# Reading a nanobody interface on a YcfA family protein

The binder covers a surface of a Cyanophyceae YcfA family protein where strands lie beside a helix. Hydrophobic side chains share this patch with polar and charged ones, several of them basic.

Target sequence: MIPITSVFYSVVLVQNLVHQPFSTEVSQSILYIFNIVKKDKLIELLKNSPNNVKFSDIRKLLELEGFALDRITGSHHIFKKDETILVIPVHNNRVKSVYIKRVLELIEGEQS

Starting nanobody (VHH): EVQLVESGGGLVQAGGSLRLSCVASGIDVSTSILAWYRQPPGNERDWVATIEGDFIDYADSVKGRFTVSRDNAKNTLYLQMNSLEPEDTATYYCWDIRNNIWGQGTLVTVSS

Predicted structure:
């Protein structure tokens, strides 16, 4: 895993030191690296504080992992990525820690 | 074609018990993500319980009183309802989350 702080500083330094217009390929590379940093930060936050998590935080992580919100039925928010379905019950904009842990286990299994 | 058929509803006195059945065809209950929902008269549909593999989660209002189980040989999902209260009066639905298929429901009336 690339260290988050190293990737972030590299992107910032390149932009500050270069006075050239960005090409489409460079801009997409910068956005890709930024999204990796956001994802890794969210993973660390949720691993350290899985209780009383805001739905917006887990949704951001799921979207960065390639899941899309497919539908909402009652409290159940159904996310899909290819053949994988994740069912996330949401109450008062919060998600129970057991679902946070299940998401993190899925994501870590894919990275190994 | 996926079909879900609920049964076992009826009239029961407060403090009583009922077991609801959801017989499935077109899916395998052992590998499905299934839920029980209920709709009280004049109200919106409320989540009751979800089962995925060995993972089961319950709404707080029914935890400790209701139990979800499966009989894989009969391809059937069960809801054992104990210590019933008048507030449990509702039409109970079985839901196949992946295929977004609902049963027709079975009415449970709890009298005081």
């Amino acid at each position: 895993m690339i260290p988050i702080t190293s990737v972030f500083y590299s992107v910032v330094l390149v932009q500050n030191l270069v006075h050239q217009p960005f090409s489409t390929e460079v801009s997409q590379s910068i956005l890709y690296i930024f999204n990796i940093v956001k994802k890794d930060k969210l993973i660390e936050l949720l691993k350290n504080s899985p209780n009383n998590v805001k739905f917006s935080d887990i949704r951001k992580l799921l979207e960065l992992e390639g899941f899309a919100l497919d539908r909402i039925t009652g409290s159940h928010h159904i996310f899909k990525k290819d053949e994988t379905i994740l069912v996330i019950p949401v109450h008062n904009n919060r998600v129970k820690s057991v679902y946070i842990k299940r998401v993190l286990e899925l994501i870590e299994g894919e990275q190994s | 074609e996926v079909q879900l058929v609920e049964s076992g509803g009826g009239l029961v006195q407060a403090g009583g018990s009922l077991r609801l059945s959801c017989v499935a065809s077109g899916i395998d209950v052992s590998t499905s993500i299934l839920a029980w929902y209920r709709q009280p008269p004049g109200n919106e549909r409320d989540w009751v319980a979800t089962i995925e593999g060995d993972f089961i989660d319950y709404a707080d209002s029914v935890k400790g009183r209701f139990t979800v189980s499966r009989d894989n040989a009969k391809n059937t999902l069960y809801l054992q309802m104990n210590s019933l209260e008048p507030e449990d009066t509702a039409t109970y639905y079985c839901w196949d989350i992946r295929n977004n298929i609902w049963g027709q429901g079975t009415l449970v009336t709890v009298s005081s």

Numbering runs sequentially along each chain, without an antibody scheme. Initially, the binder's CDR1 loop touches target Ile85 and Val87, CDR2 reaches target Lys96, Tyr99 and Arg102, and CDR3 lies against the strands around target Arg71, His76 and Ile78.

All structures and outcomes here come from computational prediction, and none is measured in an experiment. Each mutant is built on and compared with the current lead, the best design so far.

## 1. Ile33Trp/Glu52Asn/Phe55Met

With Ile33Trp/Glu52Asn/Phe55Met, predicted binding is greatly improved, and this mutant becomes the current lead. In CDR1, Trp33 keeps isoleucine's contacts with target Ile85 and Val87 and extends to Leu86, Tyr99 and Arg102. In CDR2, Asn52 replaces a salt bridge to target Arg102 with hydrogen bonds, while binder Asp54 takes up the charge pairing. Met55 stays against target Val98 and Tyr99. The broad indole probably helps, but the edits cannot be credited separately.

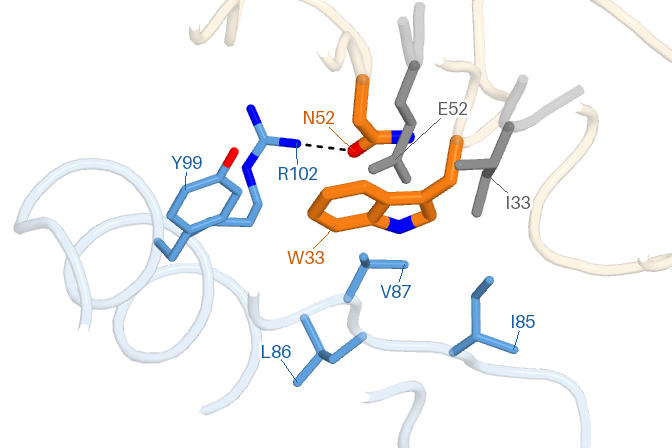
Ile33Trp and Glu52Asn near target Ile85, Val87, Tyr99 and Arg102, with old side chains gray, new ones orange and target residues blue. The close-ups each come from a single predicted structure, whose polar contacts are dashed; only those that persist from model to model count as bonds in the text.

## 2. Thr50Ser

Thr50Ser is predicted to diminish binding sharply. Thr50 in CDR2 hydrogen-bonds to target His76, whereas the mutant has no reliable placement. Serine keeps the hydroxyl, so threonine's methyl may fill space or orient that bond.

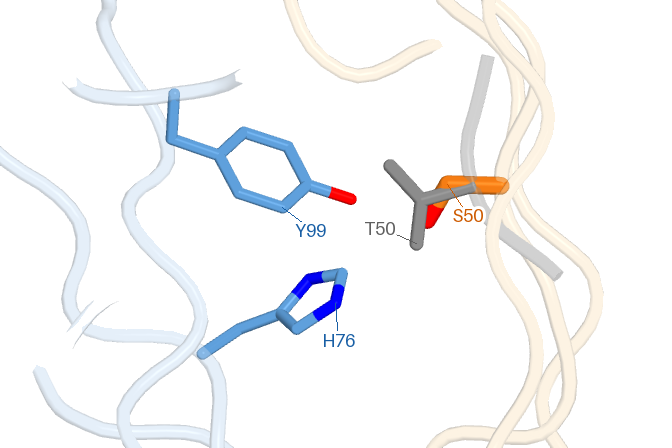
Thr50Ser beside target His76 and Tyr99.

## 3. Asp54Asn/Ile97Phe/Asn100Val

Asp54Asn/Ile97Phe/Asn100Val scores far below the current lead, and its docking is uncertain. The edits remove the charge paired with target Arg102 and alter CDR3, where Ile97 rests on target Ile78 and Val87 and Asn100 touches target Arg71. Phenylalanine may be too bulky here, though any of the edits could be responsible.

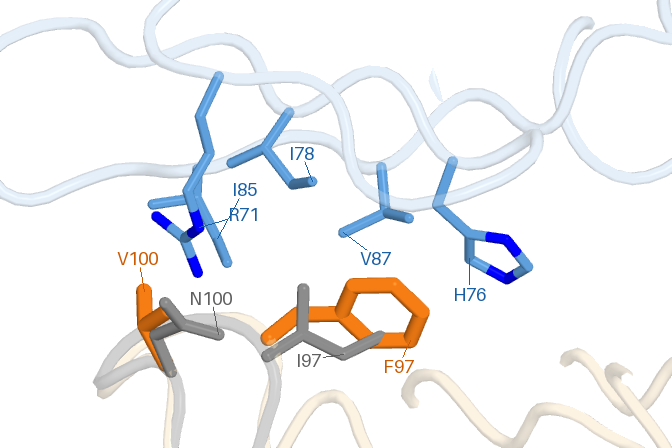
Ile97Phe and Asn100Val overlaid on the earlier pose, near target Arg71, Ile78 and Val87.

## 4. Asp57Arg

Asp57Arg makes the modelled interaction much weaker. Asp57 in CDR2 forms a salt bridge with target Lys96 and a hydrogen bond with target Tyr99. With arginine, no dependable complex emerges, plausibly because a longer, positive side chain now faces the lysine.

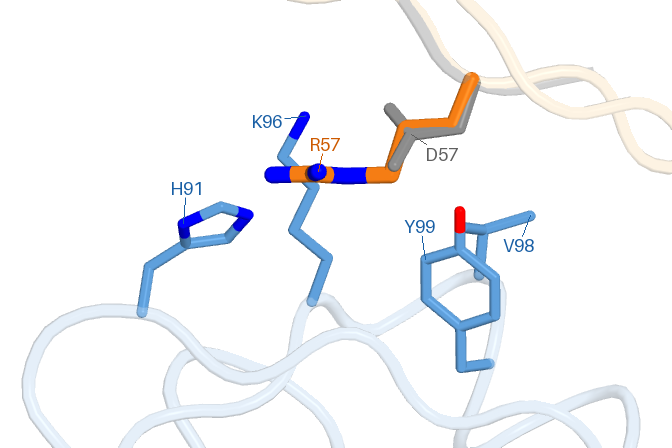
Asp57Arg superimposed on the earlier pose, with target Lys96, Val98 and Tyr99.

## 5. Asn52Glu/Met55Phe/Asn100Asp

Asn52Glu/Met55Phe/Asn100Asp is computed to be strongly unfavorable. Glu52 and Asp100 gain salt bridges to target Arg102 and Arg71, respectively, and Phe55 reaches Arg102. However, binder Trp33 loses target Leu86 and Tyr99, and binder Asp54 loses its salt bridge. The new charge pairs apparently fail to make up for what is disturbed.

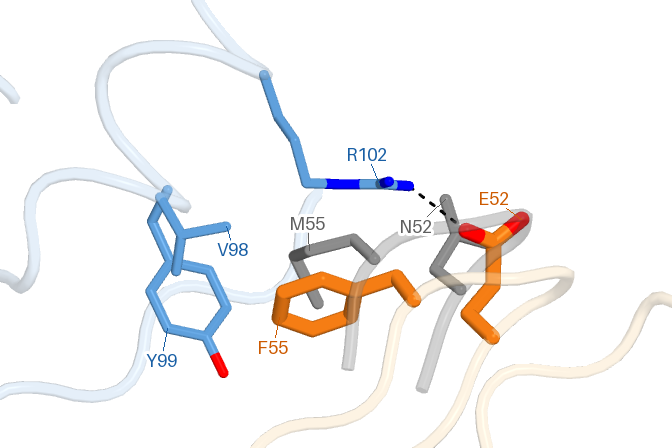
Met55Phe and Asn52Glu with target Val98, Tyr99 and Arg102.

## 6. Arg98Lys

Arg98Lys is predicted to boost binding and is carried forward. Like arginine, this CDR3 lysine lies against target Ile85 and hydrogen-bonds to the backbone of target Glu83. It also adds a salt bridge with Glu83, suggesting that the shorter side chain positions its charge better.

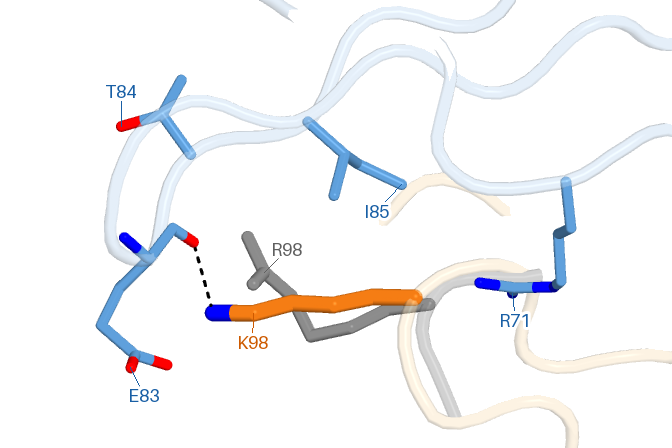
Arg98Lys near target Glu83, Thr84 and Ile85.

## 7. Asp54Gln/Asp57Val/Ile97Gln

Predicted binding is greatly reduced by Asp54Gln/Asp57Val/Ile97Gln, and the binding geometry is unresolved. The acidic partners of target Arg102 and Lys96 both disappear, while a polar amide replaces the isoleucine against target Ile78, Ile85 and Val87. Lost charge pairing and poorer hydrophobic packing could both contribute.

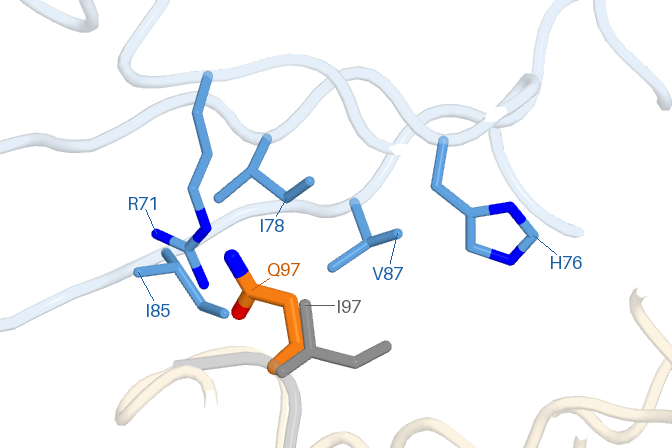
Ile97Gln laid onto the earlier pose, among target Ile78, Ile85 and Val87.

## 8. Trp33Phe

Trp33Phe scores far below the current lead. Trp33 spans target strand and helix residues and hydrogen-bonds to the backbone of target Ile85. Phenylalanine is smaller, lacks the indole NH and gives no trustworthy complex, so an aromatic ring alone seems insufficient.

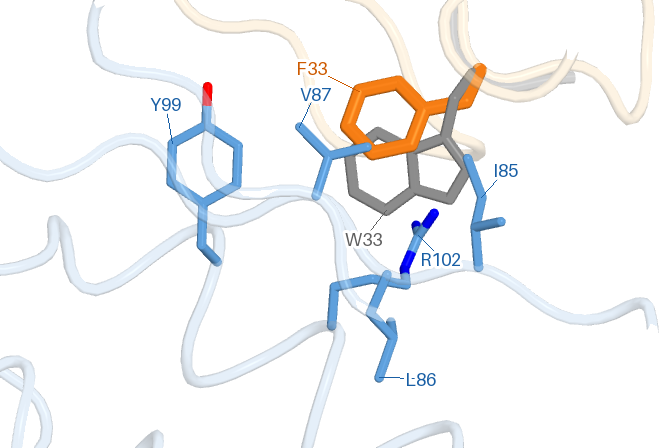
Trp33Phe overlaid on the earlier pose, with target Ile85, Leu86, Val87, Tyr99 and Arg102.

## 9. Met55Phe/Lys98Arg/Asn100Asp

The modelled interaction gets much weaker with Met55Phe/Lys98Arg/Asn100Asp. Asp100 gains a salt bridge to target Arg71, but Arg98 gives up the one to target Glu83. As in mutant 5, Phe55 touches target Arg102 while binder Trp33 loses target Leu86 and Tyr99; here its bond to target Ile85 goes too. The rigid phenyl ring may displace the indole, although both mutants also share Asp100.

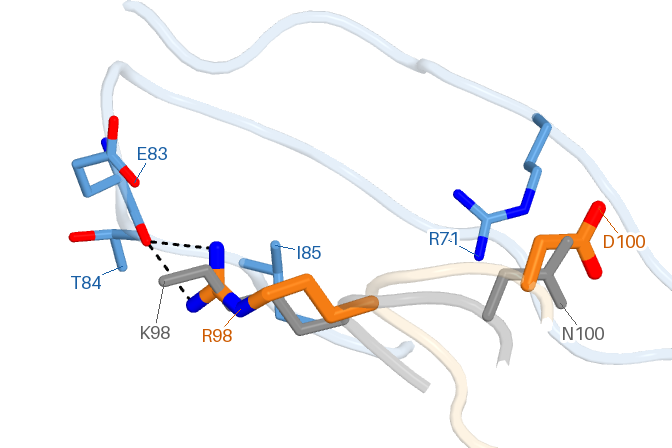
Lys98Arg and Asn100Asp beside target Arg71, Glu83 and Ile85.

## 10. Asn52Leu

Asn52Leu is computed to be highly unfavorable. Asn52 hydrogen-bonds to target Arg102 through both backbone and side chain, while the mutant cannot be placed with confidence. Leucine is similar in size but nonpolar, which points to a role for the amide.

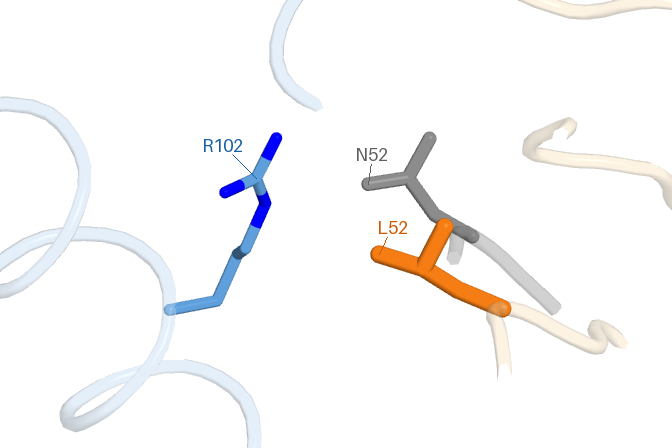
Asn52Leu next to target Arg102.

## 11. Asp54Ser/Tyr58Trp/Asn99Tyr

With Asp54Ser/Tyr58Trp/Asn99Tyr, the modelled interaction gets stronger, and all three edits enter the current lead. Ser54 gives up the salt bridge to target Arg102, Trp58 only grazes target Lys96 where tyrosine made a backbone hydrogen bond, and the binder's new Tyr99 in CDR3 has no consistent partner. These contacts do not explain the gain. It may be indirect, since binder Thr50 now meets target Tyr99 and binder Met55 reaches target Arg102.

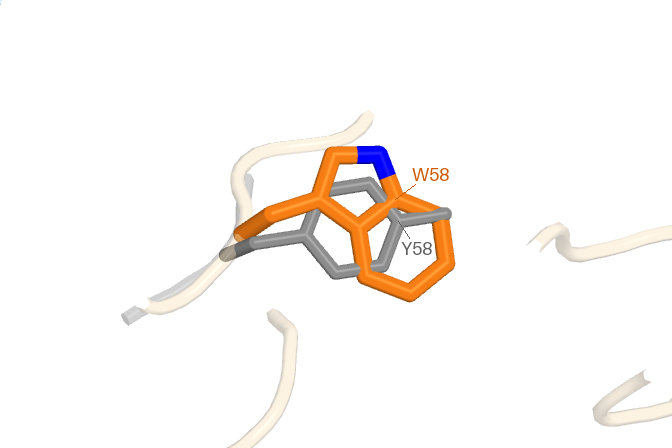
Tyr58Trp, with no target residue near enough to be drawn.

## 12. Asn52Thr/Gly53Leu/Asn100Ser

Asn52Thr/Gly53Leu/Asn100Ser greatly reduces predicted binding and leaves the binder's position uncertain. The amide bonded to target Arg102 is lost, and leucine adds bulk where Gly53 just brushes that arginine. Asn100 has only a marginal contact with target Arg71, so the CDR2 edits seem the likelier cause.

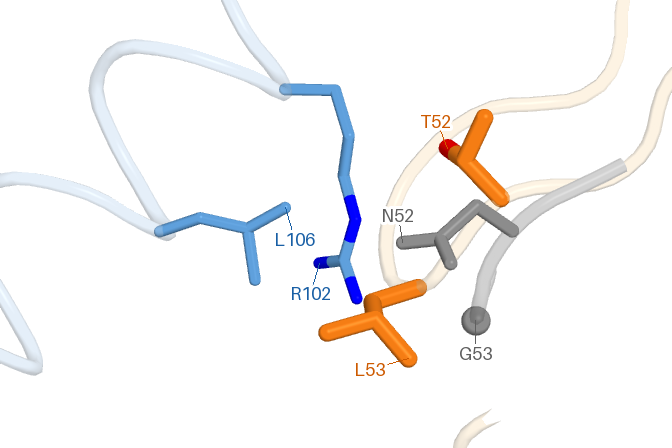
Asn52Thr and Gly53Leu superimposed on the earlier pose, near target Arg102 and Leu106.

## 13. Trp33Glu/Asn52Tyr/Asp57Met

Trp33Glu/Asn52Tyr/Asp57Met scores far below the current lead, with no reliable arrangement of the complex. A carboxylate replaces the indole on a largely hydrophobic patch that now includes target Leu106, and the polar partners of target Arg102 and Lys96 are also replaced. Their separate costs cannot be told apart.

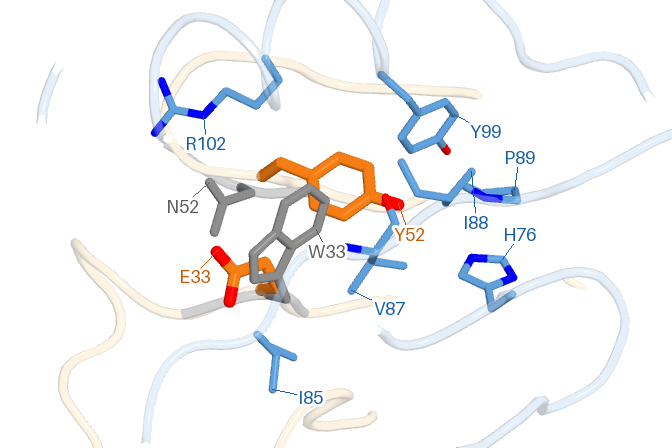
Trp33Glu and Asn52Tyr laid onto the earlier pose, with target Ile85, Val87, Tyr99 and Arg102.

## 14. Met55Leu/Trp95Leu/Ile97Leu

Met55Leu/Trp95Leu/Ile97Leu is predicted to diminish binding greatly, and the binder shifts on the target. Leu55 keeps methionine's partners. In CDR3, however, Leu95 loses tryptophan's packing against target Thr73 and His76, and Leu97 loses target Ile85. All three residues remain hydrophobic, so size and shape probably matter as well.

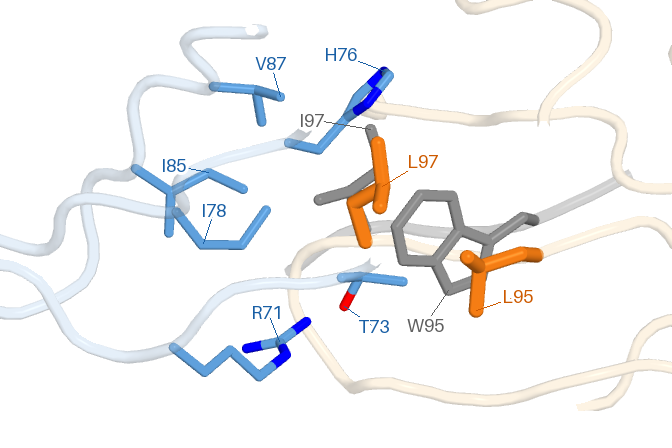
Ile97Leu and Trp95Leu among target Thr73, His76, Ile78 and Ile85.

## 15. Met55Asn

Met55Asn makes the modelled interaction far weaker, and no convincing docking remains. Methionine lies across target Val98, Tyr99 and Arg102. A short, polar amide is probably a poor cover for this face of the helix.

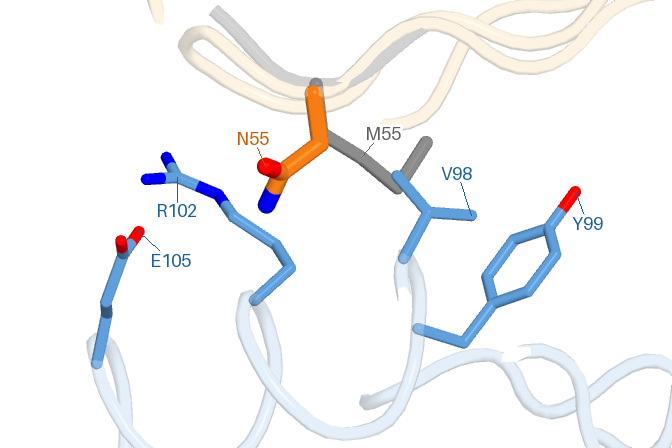
Met55Asn overlaid on the earlier pose, beside target Val98, Tyr99 and Arg102.

## 16. Asn52Lys

With Asn52Lys, predicted binding is reduced. Lysine still rests against target Arg102 but makes neither of asparagine's hydrogen bonds, and binder Thr50, Met55 and Asp57 each lose some packing on the helix. Its flexibility may let the complex persist despite the like charges.

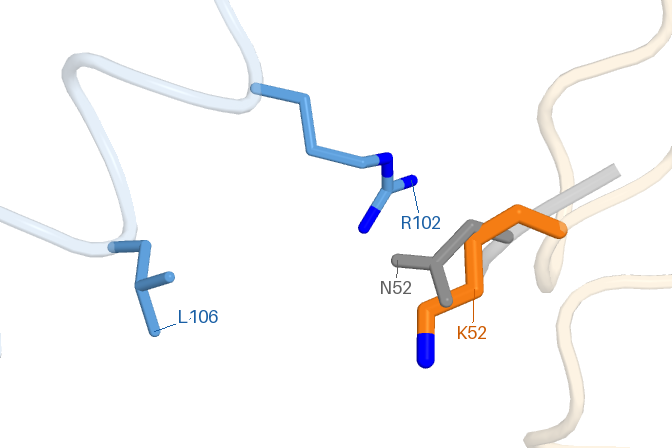
Asn52Lys near target Arg102 and Leu106.

## 17. Thr50Glu

Thr50Glu is computed to be very unfavorable. Thr50 hydrogen-bonds to target His76 and touches target Tyr99, whereas the mutant has no well-defined position. Together with the serine result, this suggests a snug site suited to threonine's small, branched shape.

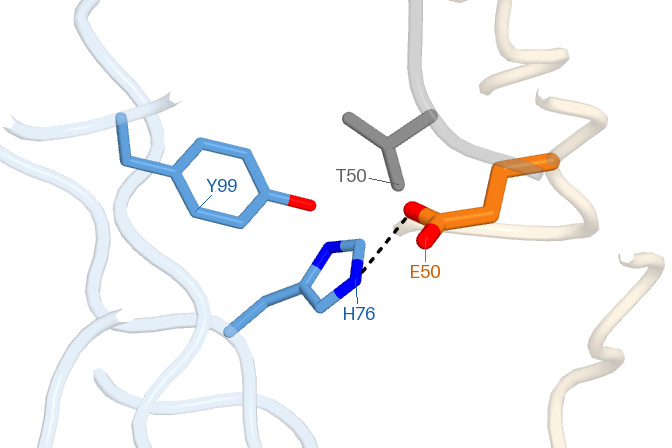
Thr50Glu with target His76 and Tyr99.

## 18. Thr50Ile/Asn52Arg/Gly53Arg

Predicted binding is sharply reduced by Thr50Ile/Asn52Arg/Gly53Arg, and the new contacts cannot be assigned reliably. Isoleucine lacks the hydroxyl that bonds to target His76, and two arginines arrive beside target Arg102. Lost hydrogen bonds, crowding and repulsion are all plausible causes.

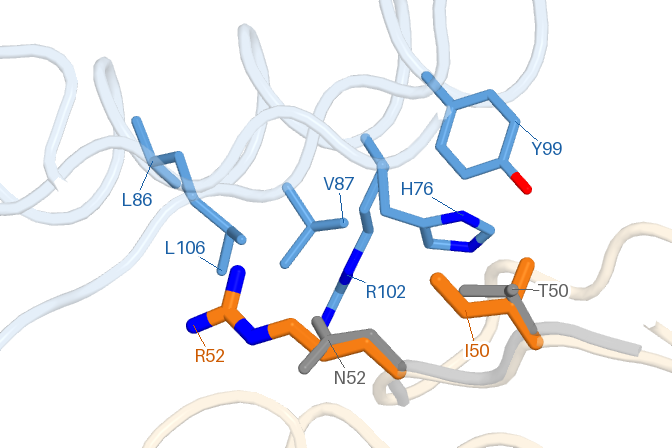
Thr50Ile and Asn52Arg superimposed on the earlier pose, near target His76, Tyr99 and Arg102.

## 19. Ile56Leu/Trp58Leu/Ile97Trp

Ile56Leu/Trp58Leu/Ile97Trp scores far below the current lead and yields no dependable complex. Ile56 and Trp58 in CDR2 only skim the target, while Ile97 sits against target Ile78, Ile85 and Val87. Tryptophan may overfill that site, though its effect is not isolated.

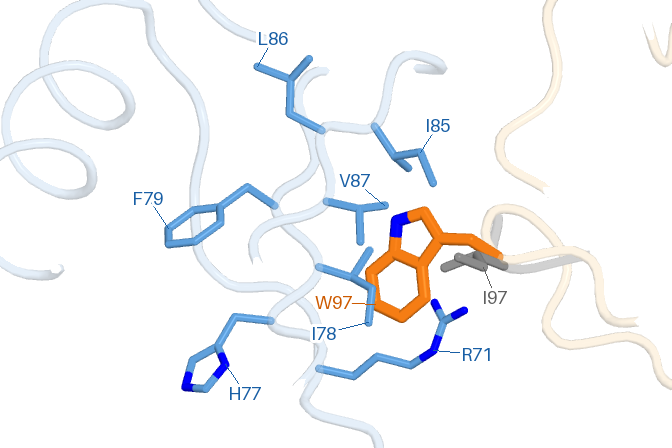
Ile97Trp laid onto the earlier pose, among target Arg71, Ile78, Ile85 and Val87.

## What this target wants from a binder

The best design is mutant 11, with predicted binding far above the start and a confidently modelled interface. It carries Ile33Trp/Glu52Asn/Asp54Ser/Phe55Met/Tyr58Trp/Arg98Lys/Asn99Tyr.

Final sequence: EVQLVESGGGLVQAGGSLRLSCVASGIDVSTSWLAWYRQPPGNERDWVATINGSMIDWADSVKGRFTVSRDNAKNTLYLQMNSLEPEDTATYYCWDIKYNIWGQGTLVTVSS

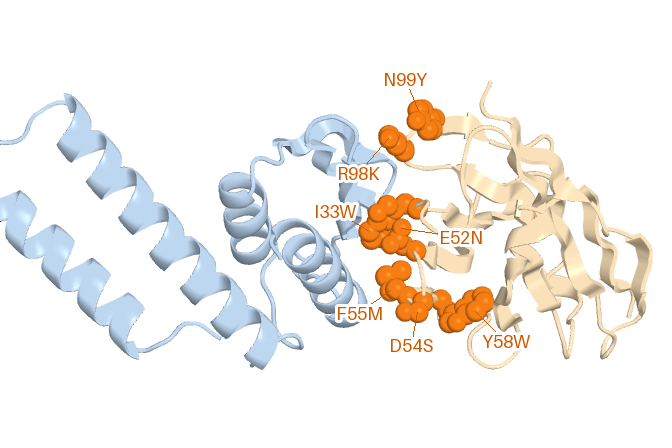
The whole final complex, with the target pale blue, the binder pale orange and side chains that differ from the start as orange spheres.

The predictions favor closely fitted hydrophobic residues: tryptophan at binder position 33 to span strand and helix, and flexible methionine at 55 over target Val98 and Tyr99. Binder Trp95 and Ile97 cover the strands, although the case for keeping them rests on combined edits.

They also favor specific polar partners: binder Thr50 for target His76, Asn52 for target Arg102, Asp57 for target Lys96 and Tyr99, and Lys98 for target Glu83.

The predictions argue against a smaller ring at binder position 33, a short polar residue at 55, positive charge at 52 or 57, any tested replacement of Thr50, and probably aromatic bulk at 97. An extra salt bridge appears worthwhile only when the surrounding packing and hydrogen bonds survive.